Engineer: The target is a nucleotidyltransferase from Verrucomicrobiota: MSGLRNVEEAAALLAAIAQAAEKRGLPFLLIGGLAVVEHGYGRTTDDMDLMIRRADQAAWIELFAALNYRPWQDGGSFMQFELATGKGTPLDIMLIGDETFSQLHAGAVRRTVLGVEVPLPNLSHLLALKFHAIRHTRGSRGMKDMGDVASLIEVNHVDVTTPEFRELCDKYGTAELYDYCQRNYGGKN

The starting minibinder is: MREKLIKLYEKFKENGDSPDFKEFFEDIYSDLDPIGQVLFDQFRYHLEEGEYEIAEFFLEDLIEAE

The two are predicted to dock like this:
């Protein structure tokens, strides 16, 4: 029951964010586990992850406050918000510079996530972000991120033998990740 | 690009936030792909906030990527 309620709550939250952001002229990108759901086989995610422009931070804080979300951690380049009751879907926010955001947003694709049309990083950018997370994470989180990569490769028929894929692994992932992909997907083009 | 980042890191370790250190920011930024630019943005932000250990983490991470 909590899993079903969490999905409905996440859908309502995403719809509210997308509607408020459009009304206020605040661009964003949906990232993290929910972005994997649309590019690959979905898994239940525990939080909602957005990427925004740093210059829009104050406006986003106001938007989230109108939804009864308050910041509880502010690392500057990353913020975490929680519903005032502490029971809602956690919001994790990555803040980046305007020019960098424009580059990612220009490559973005729009998809329906939980019934809401939202912009996502393209597949290449999403893979790079996941590779980067795998490089810096261990344990159960690392297993989830590896599963996300496998799902993205399978669903999108990613050719792991290309120089472009090698470059992504070299830059943001690990040699072990590259070898894994070659072993499991190297004959599947 | 890796050589430029290593030189930047060496300057960071020697002098922190000196004027010479920042002269290369736009040259480096413009040569990075968008994900590298995310990491460099985080580096620059934390550097400007005086959070040098955090800034160093992002710069080291970017050097490893290149």

Analyst: Every structure and binding outcome here is predicted, and none is measured.

Engineer: Would one anticipate weaker predicted binding with the binder swaps Tyr29 to His, Phe58 to Tyr, Asp61 to Ser and Glu64 to Asp?

Analyst: No, better binding is predicted, making this the current lead. Ser61 keeps hydrogen bonds to target His132 and His136, and His29 to target Thr100. Salt bridges to target Arg135 disappear, but binder Glu26 no longer sits near the like-charged target Glu99. Reduced repulsion may help, though no swap can be credited alone.

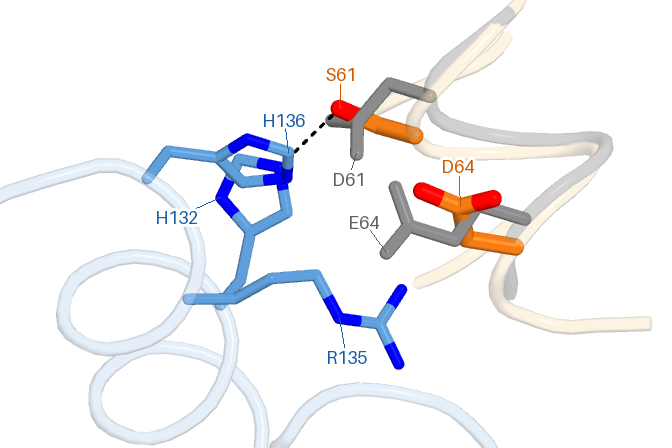
Asp61 to Ser and Glu64 to Asp, with old side chains gray, new ones orange, and target His132, Arg135 and His136 blue. Each close-up shows one of several predicted models, with close polar atoms joined by dashes; the text counts only contacts that most of the models share.

Engineer: Comment on whether Val38 to Ile favours modelled binding.

Analyst: It disfavours predicted binding. In helix 3, valine rests against target Thr100, while isoleucine also reaches Ile96 and Leu104. Binder Pro34 loses target Gln103, so the extra bulk may shift the helix.

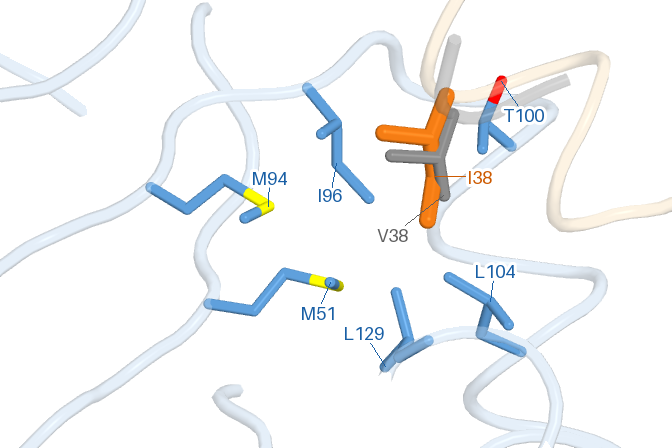
Val38 to Ile, with target Ile96, Thr100 and Leu104.

Engineer: Do Asp33 to Pro, Leu39 to Phe and Asp64 to Ser improve complementarity?

Analyst: No, modelled binding worsens. Proline removes the binder loop's salt bridge to target Lys171 and hydrogen bond to Tyr172, a plausible cause. Phe39 keeps leucine's partners, target His132 and Tyr172, and position 64 stays peripheral.

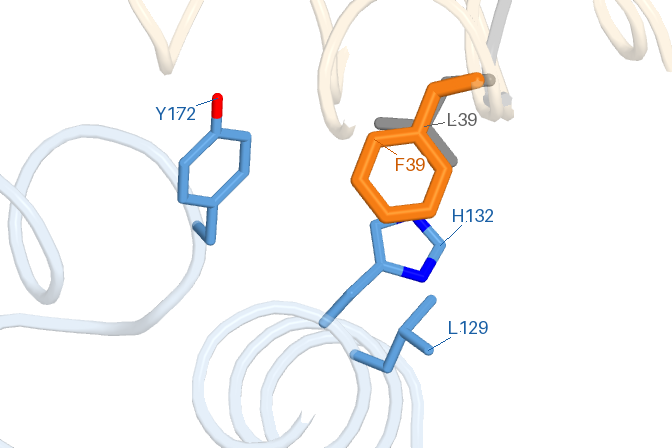
Leu39 to Phe, with target Leu129, His132 and Tyr172.

Engineer: Is the variant with Ile35 to Val, His46 to Lys, Tyr58 to Leu and Ser61 to Thr expected to bind more tightly than the current lead?

Analyst: No; predicted binding is far weaker, with no reliable placement. In the lead, Ile35 nestles among target His125, Ala128, Leu129 and Tyr172, and binder His46 hydrogen-bonds to target Ser77. Valine may underfill that pocket, and lysine may miss that bond.

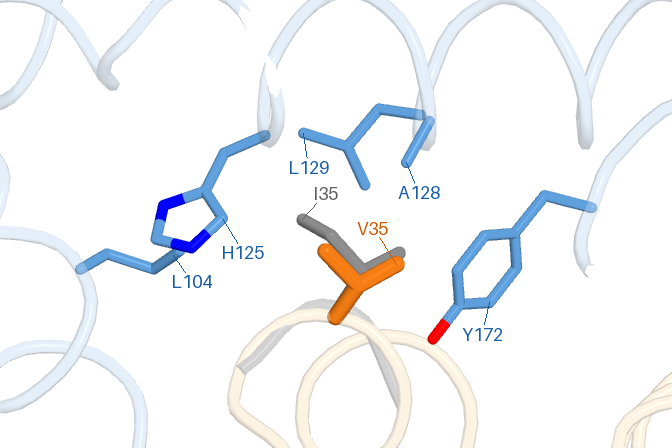
Ile35 to Val, with target His125, Ala128, Leu129 and Tyr172.

Engineer: I need a binder at least as good as the current lead. Do His29 to Leu, Gln37 to Asp, Gln42 to Leu and Ser61 to Ala clear that bar?

Analyst: No, the prediction falls far short and leaves the new contacts uncertain. The side chains at 29, 42 and 61 can no longer hydrogen-bond to target Thr100, Ser77, His132 and His136, which may contribute.

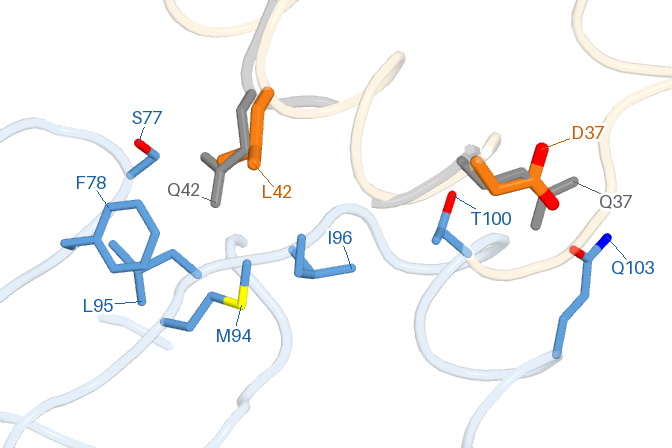
Gln42 to Leu and Gln37 to Asp, with target Ser77, Thr100 and Gln103.

Engineer: Would one anticipate weaker modelled binding with Asp33 to Gly, Gly36 to Tyr, Tyr45 to Arg and Phe57 to Ala?

Analyst: Yes, predicted binding is far weaker, and no convincing complex emerges. Tyrosine may crowd target Tyr172, which binder Gly36 contacts through its backbone. Target Arg54, a packing partner of binder Tyr45, may repel arginine. The other swaps strip side chains that meet target Lys171 and His136.

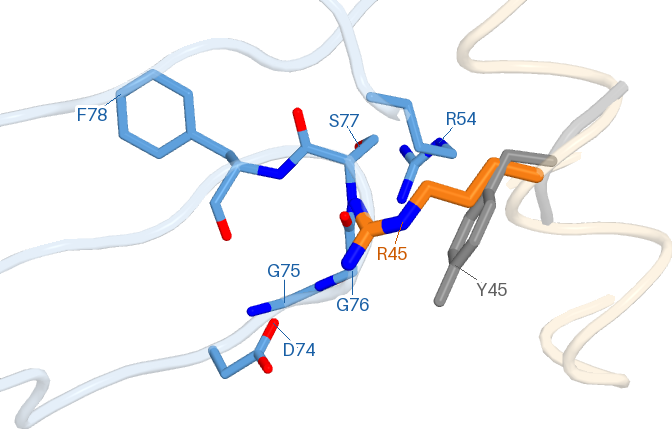
Tyr45 to Arg, overlaid on the lead's pose, with target Arg54 and Gly76.

Engineer: Comment on whether Asp41 to Thr favours computed binding.

Analyst: It strongly disfavours predicted binding, leaving no dependable pose. Asp41, in helix 3, hydrogen-bonds to target Thr100 and the Gly97 backbone. Neutral threonine probably lacks the reach and geometry to replace that carboxylate.

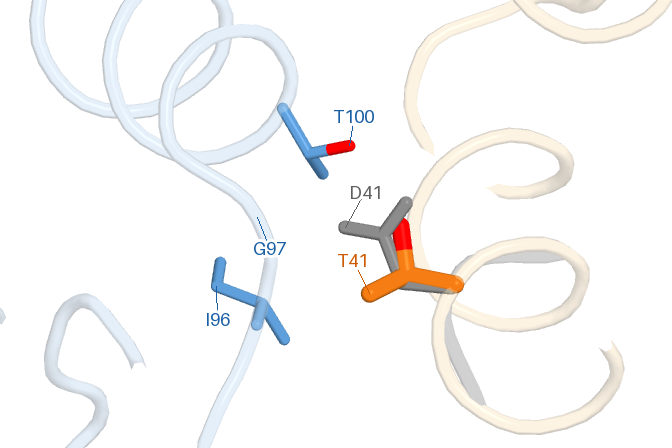
Asp41 to Thr, overlaid on the lead's pose, with target Ile96, Gly97 and Thr100.

Engineer: Do His29 to Lys, Asp33 to Ser, Pro34 to Arg and Ile35 to Ala improve complementarity?

Analyst: No, computed binding worsens sharply, and the arrangement is unresolved. In the lead, Pro34 starts helix 3 against target Gln103, Leu104 and His125. Arginine may fit poorly there, while alanine offers less packing than Ile35 and serine lacks Asp33's charge.

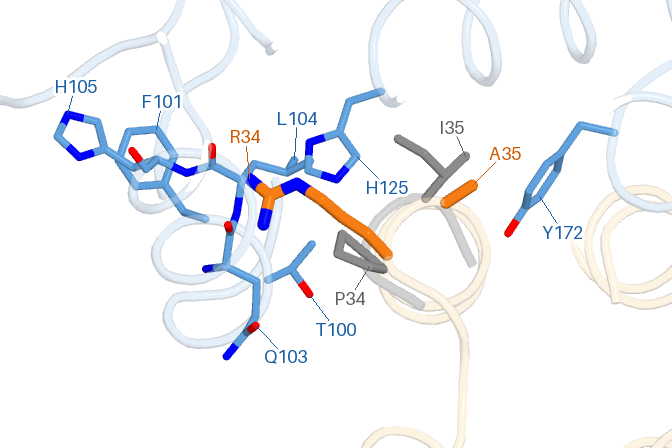
Ile35 to Ala and Pro34 to Arg, overlaid on the lead's pose, with target Gln103, Leu104, His125 and Tyr172.

Engineer: Is the Val38 to Gly variant predicted to bind more tightly?

Analyst: No; binding is expected to be much weaker, with no trustworthy placement. Glycine removes the side chain touching target Thr100 and may loosen the helix. Since isoleucine also loses ground, valine's size seems to suit this site.

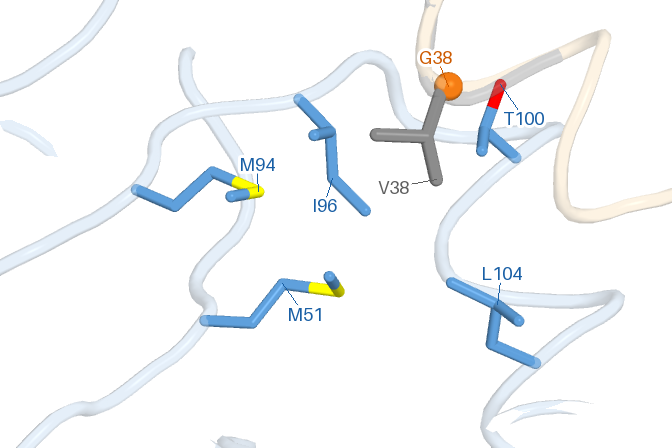
Val38 to Gly, overlaid on the lead's pose, with target Ile96, Thr100 and Leu104.

Engineer: Does Leu62 to Val at least match the current lead?

Analyst: Yes, it surpasses it in prediction and is carried forward. Neither residue at this helix 4 position steadily touches the target. Binder Val38 gains packing with target Ile96, and binder Tyr45 with target Leu95 and Ile96, while binder Ser61 loses its bond to target His136. The benefit appears indirect, perhaps through resettled helices.

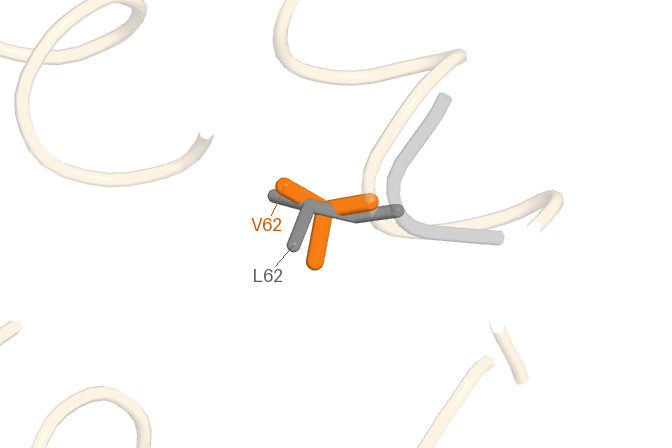
Leu62 to Val, with no target residue close enough to draw.

Engineer: Would one anticipate weaker computed binding with Pro34 to Tyr, Glu48 to Gln and Phe57 to Asn?

Analyst: Yes, binding is predicted to be much weaker, without a clear pose. Glutamine cannot keep Glu48's salt bridge to target Arg54, and asparagine lacks the ring lying against target His132 and His136. Tyrosine may also overfill proline's site.

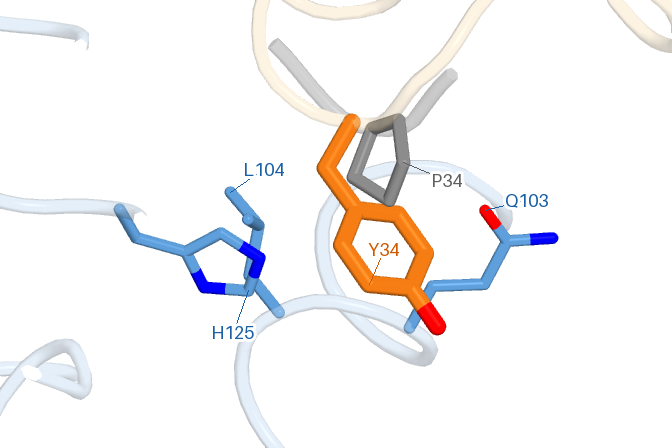
Pro34 to Tyr, with target Gln103, Leu104 and His125.

Engineer: Comment on whether Asp41 to Ile, Glu49 to Pro and Glu51 to Met favour predicted binding.

Analyst: They heavily disfavour modelled binding, and the new contacts are unknown. The lead's acids bond to the target's Gly97 backbone and Thr100, Arg54, and Gly76 backbone, respectively. Nonpolar replacements presumably forfeit those bonds, and proline may distort helix 3.

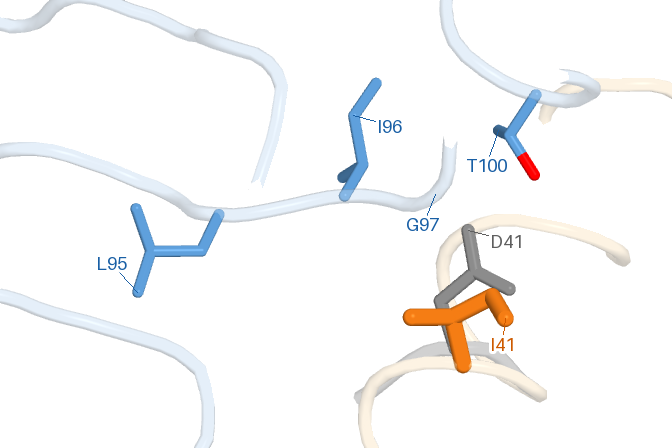
Asp41 to Ile, overlaid on the lead's pose, with target Ile96, Gly97 and Thr100.

Engineer: Do Gln42 to Met, Phe57 to His and Glu66 to Asp improve complementarity?

Analyst: No, predicted binding worsens greatly, with no settled placement. Gln42 lies against target Ser77, and Phe57 against target His132 and His136, while binder Glu66 has no steady partner. These contacts don't readily explain so large a drop.

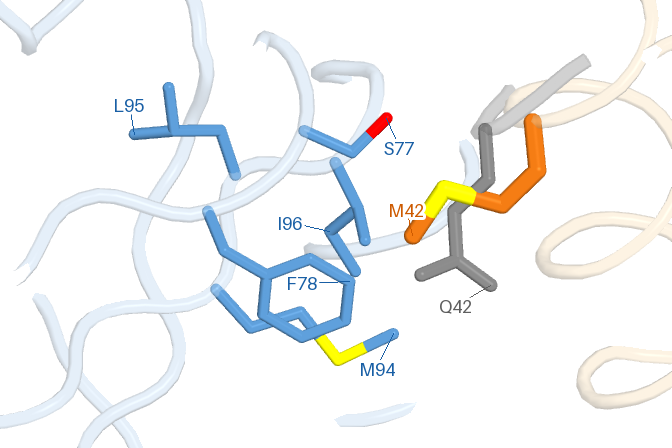
Gln42 to Met, with target Ser77, Phe78 and Met94.

Engineer: Is the variant with Asp33 to Glu, Leu39 to Asn and Glu49 to Lys expected to bind more tightly?

Analyst: No; computed binding is far weaker and the geometry uncertain. Lysine may turn attraction to target Arg54 into repulsion. Asparagine may lose leucine's packing with target His132, and the longer glutamate may misalign with target Lys171 and Tyr172.

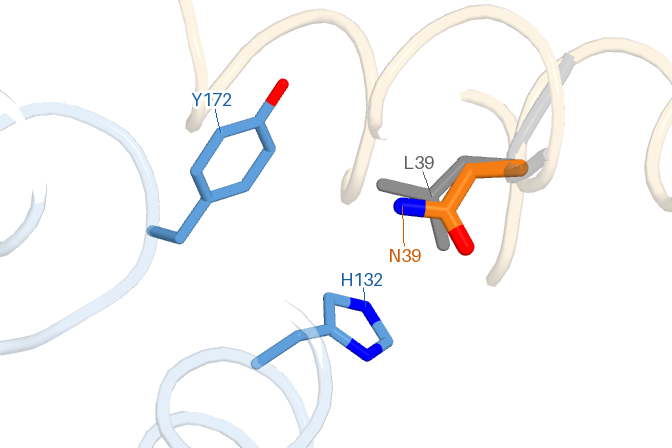
Leu39 to Asn, overlaid on the lead's pose, with target His132 and Tyr172.

Engineer: Do Gly36 to Ser, Ala65 to Asp and Glu66 to Phe clear the bar set by the current lead?

Analyst: Yes, this variant is predicted to surpass it and becomes the lead. Ala65 simply touches target Tyr172, whereas Asp65 adds a salt bridge to target Arg135, a hydrogen bond to His132 and a backbone hydrogen bond to Lys171. Binder Ser36 loses glycine's bond to target Tyr172, and binder Phe66 only grazes the target. The new bonds may help, but no swap is isolated.

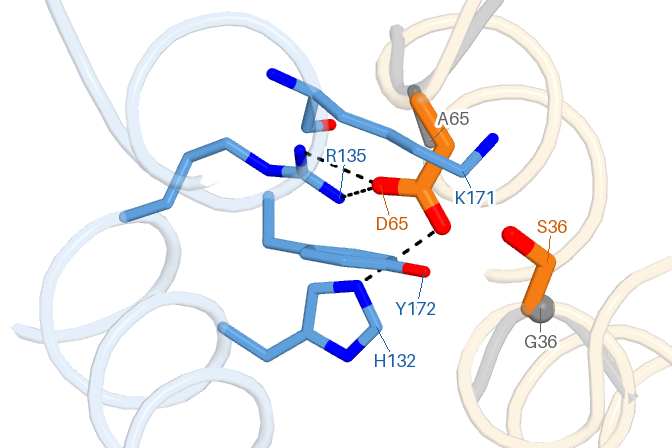
Ala65 to Asp and Gly36 to Ser, with target His132, Arg135, Lys171 and Tyr172.

Engineer: Would one anticipate weaker predicted binding with Ile35 to Gly, Gln42 to Met, Tyr45 to Met and Asp65 to Gln?

Analyst: Yes, binding is expected to be far weaker, with no credible pose. Likely costs include emptying Ile35's pocket, removing the ring against target Arg54 and Gly76, and neutralising the partner of target Arg135.

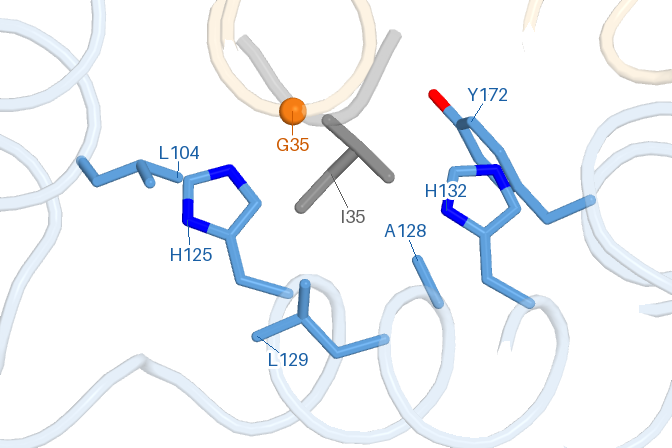
Ile35 to Gly, overlaid on the lead's pose, with target His125, Ala128, Leu129 and Tyr172.

Engineer: Which design is best overall?

Analyst: The current lead, carrying His29, Ser36, Tyr58, Ser61, Val62, Asp64, Asp65 and Phe66. It has a confidently modelled interface and far better predicted binding than the start: MREKLIKLYEKFKENGDSPDFKEFFEDIHSDLDPISQVLFDQFRYHLEEGEYEIAEFYLESVIDDF

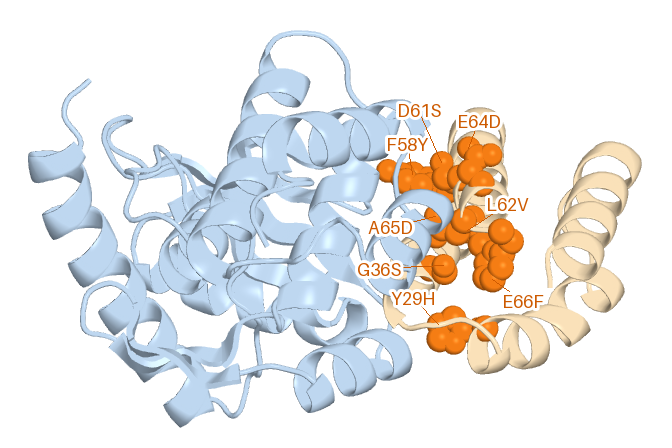
The final complex, with the target pale blue, the binder pale orange and changed side chains as orange spheres.

Engineer: What does this target want from a binder?

Analyst: The predictions favour Asp41 bonding to target Gly97 and Thr100, and a valine-sized side chain at binder position 38. Single swaps support both, along with Val62 away from the interface.

Combined swaps suggest the rest: Pro34 and Ile35 filling the hydrophobic patch around target Leu104 and Leu129, Leu39 and Phe57 against the target's histidines, and Tyr45 against target Arg54. Polar side chains at binder positions 42 and 46 seem to suit target Ser77, as Ser61 suits target His136. Acids appear favoured at binder position 33 for target Lys171, at 65 for Arg135, and at 48 and 49 for Arg54. The predictions argue against neutralising or reversing those charges, shrinking the hydrophobic anchors, or adding bulk merely to gain contacts.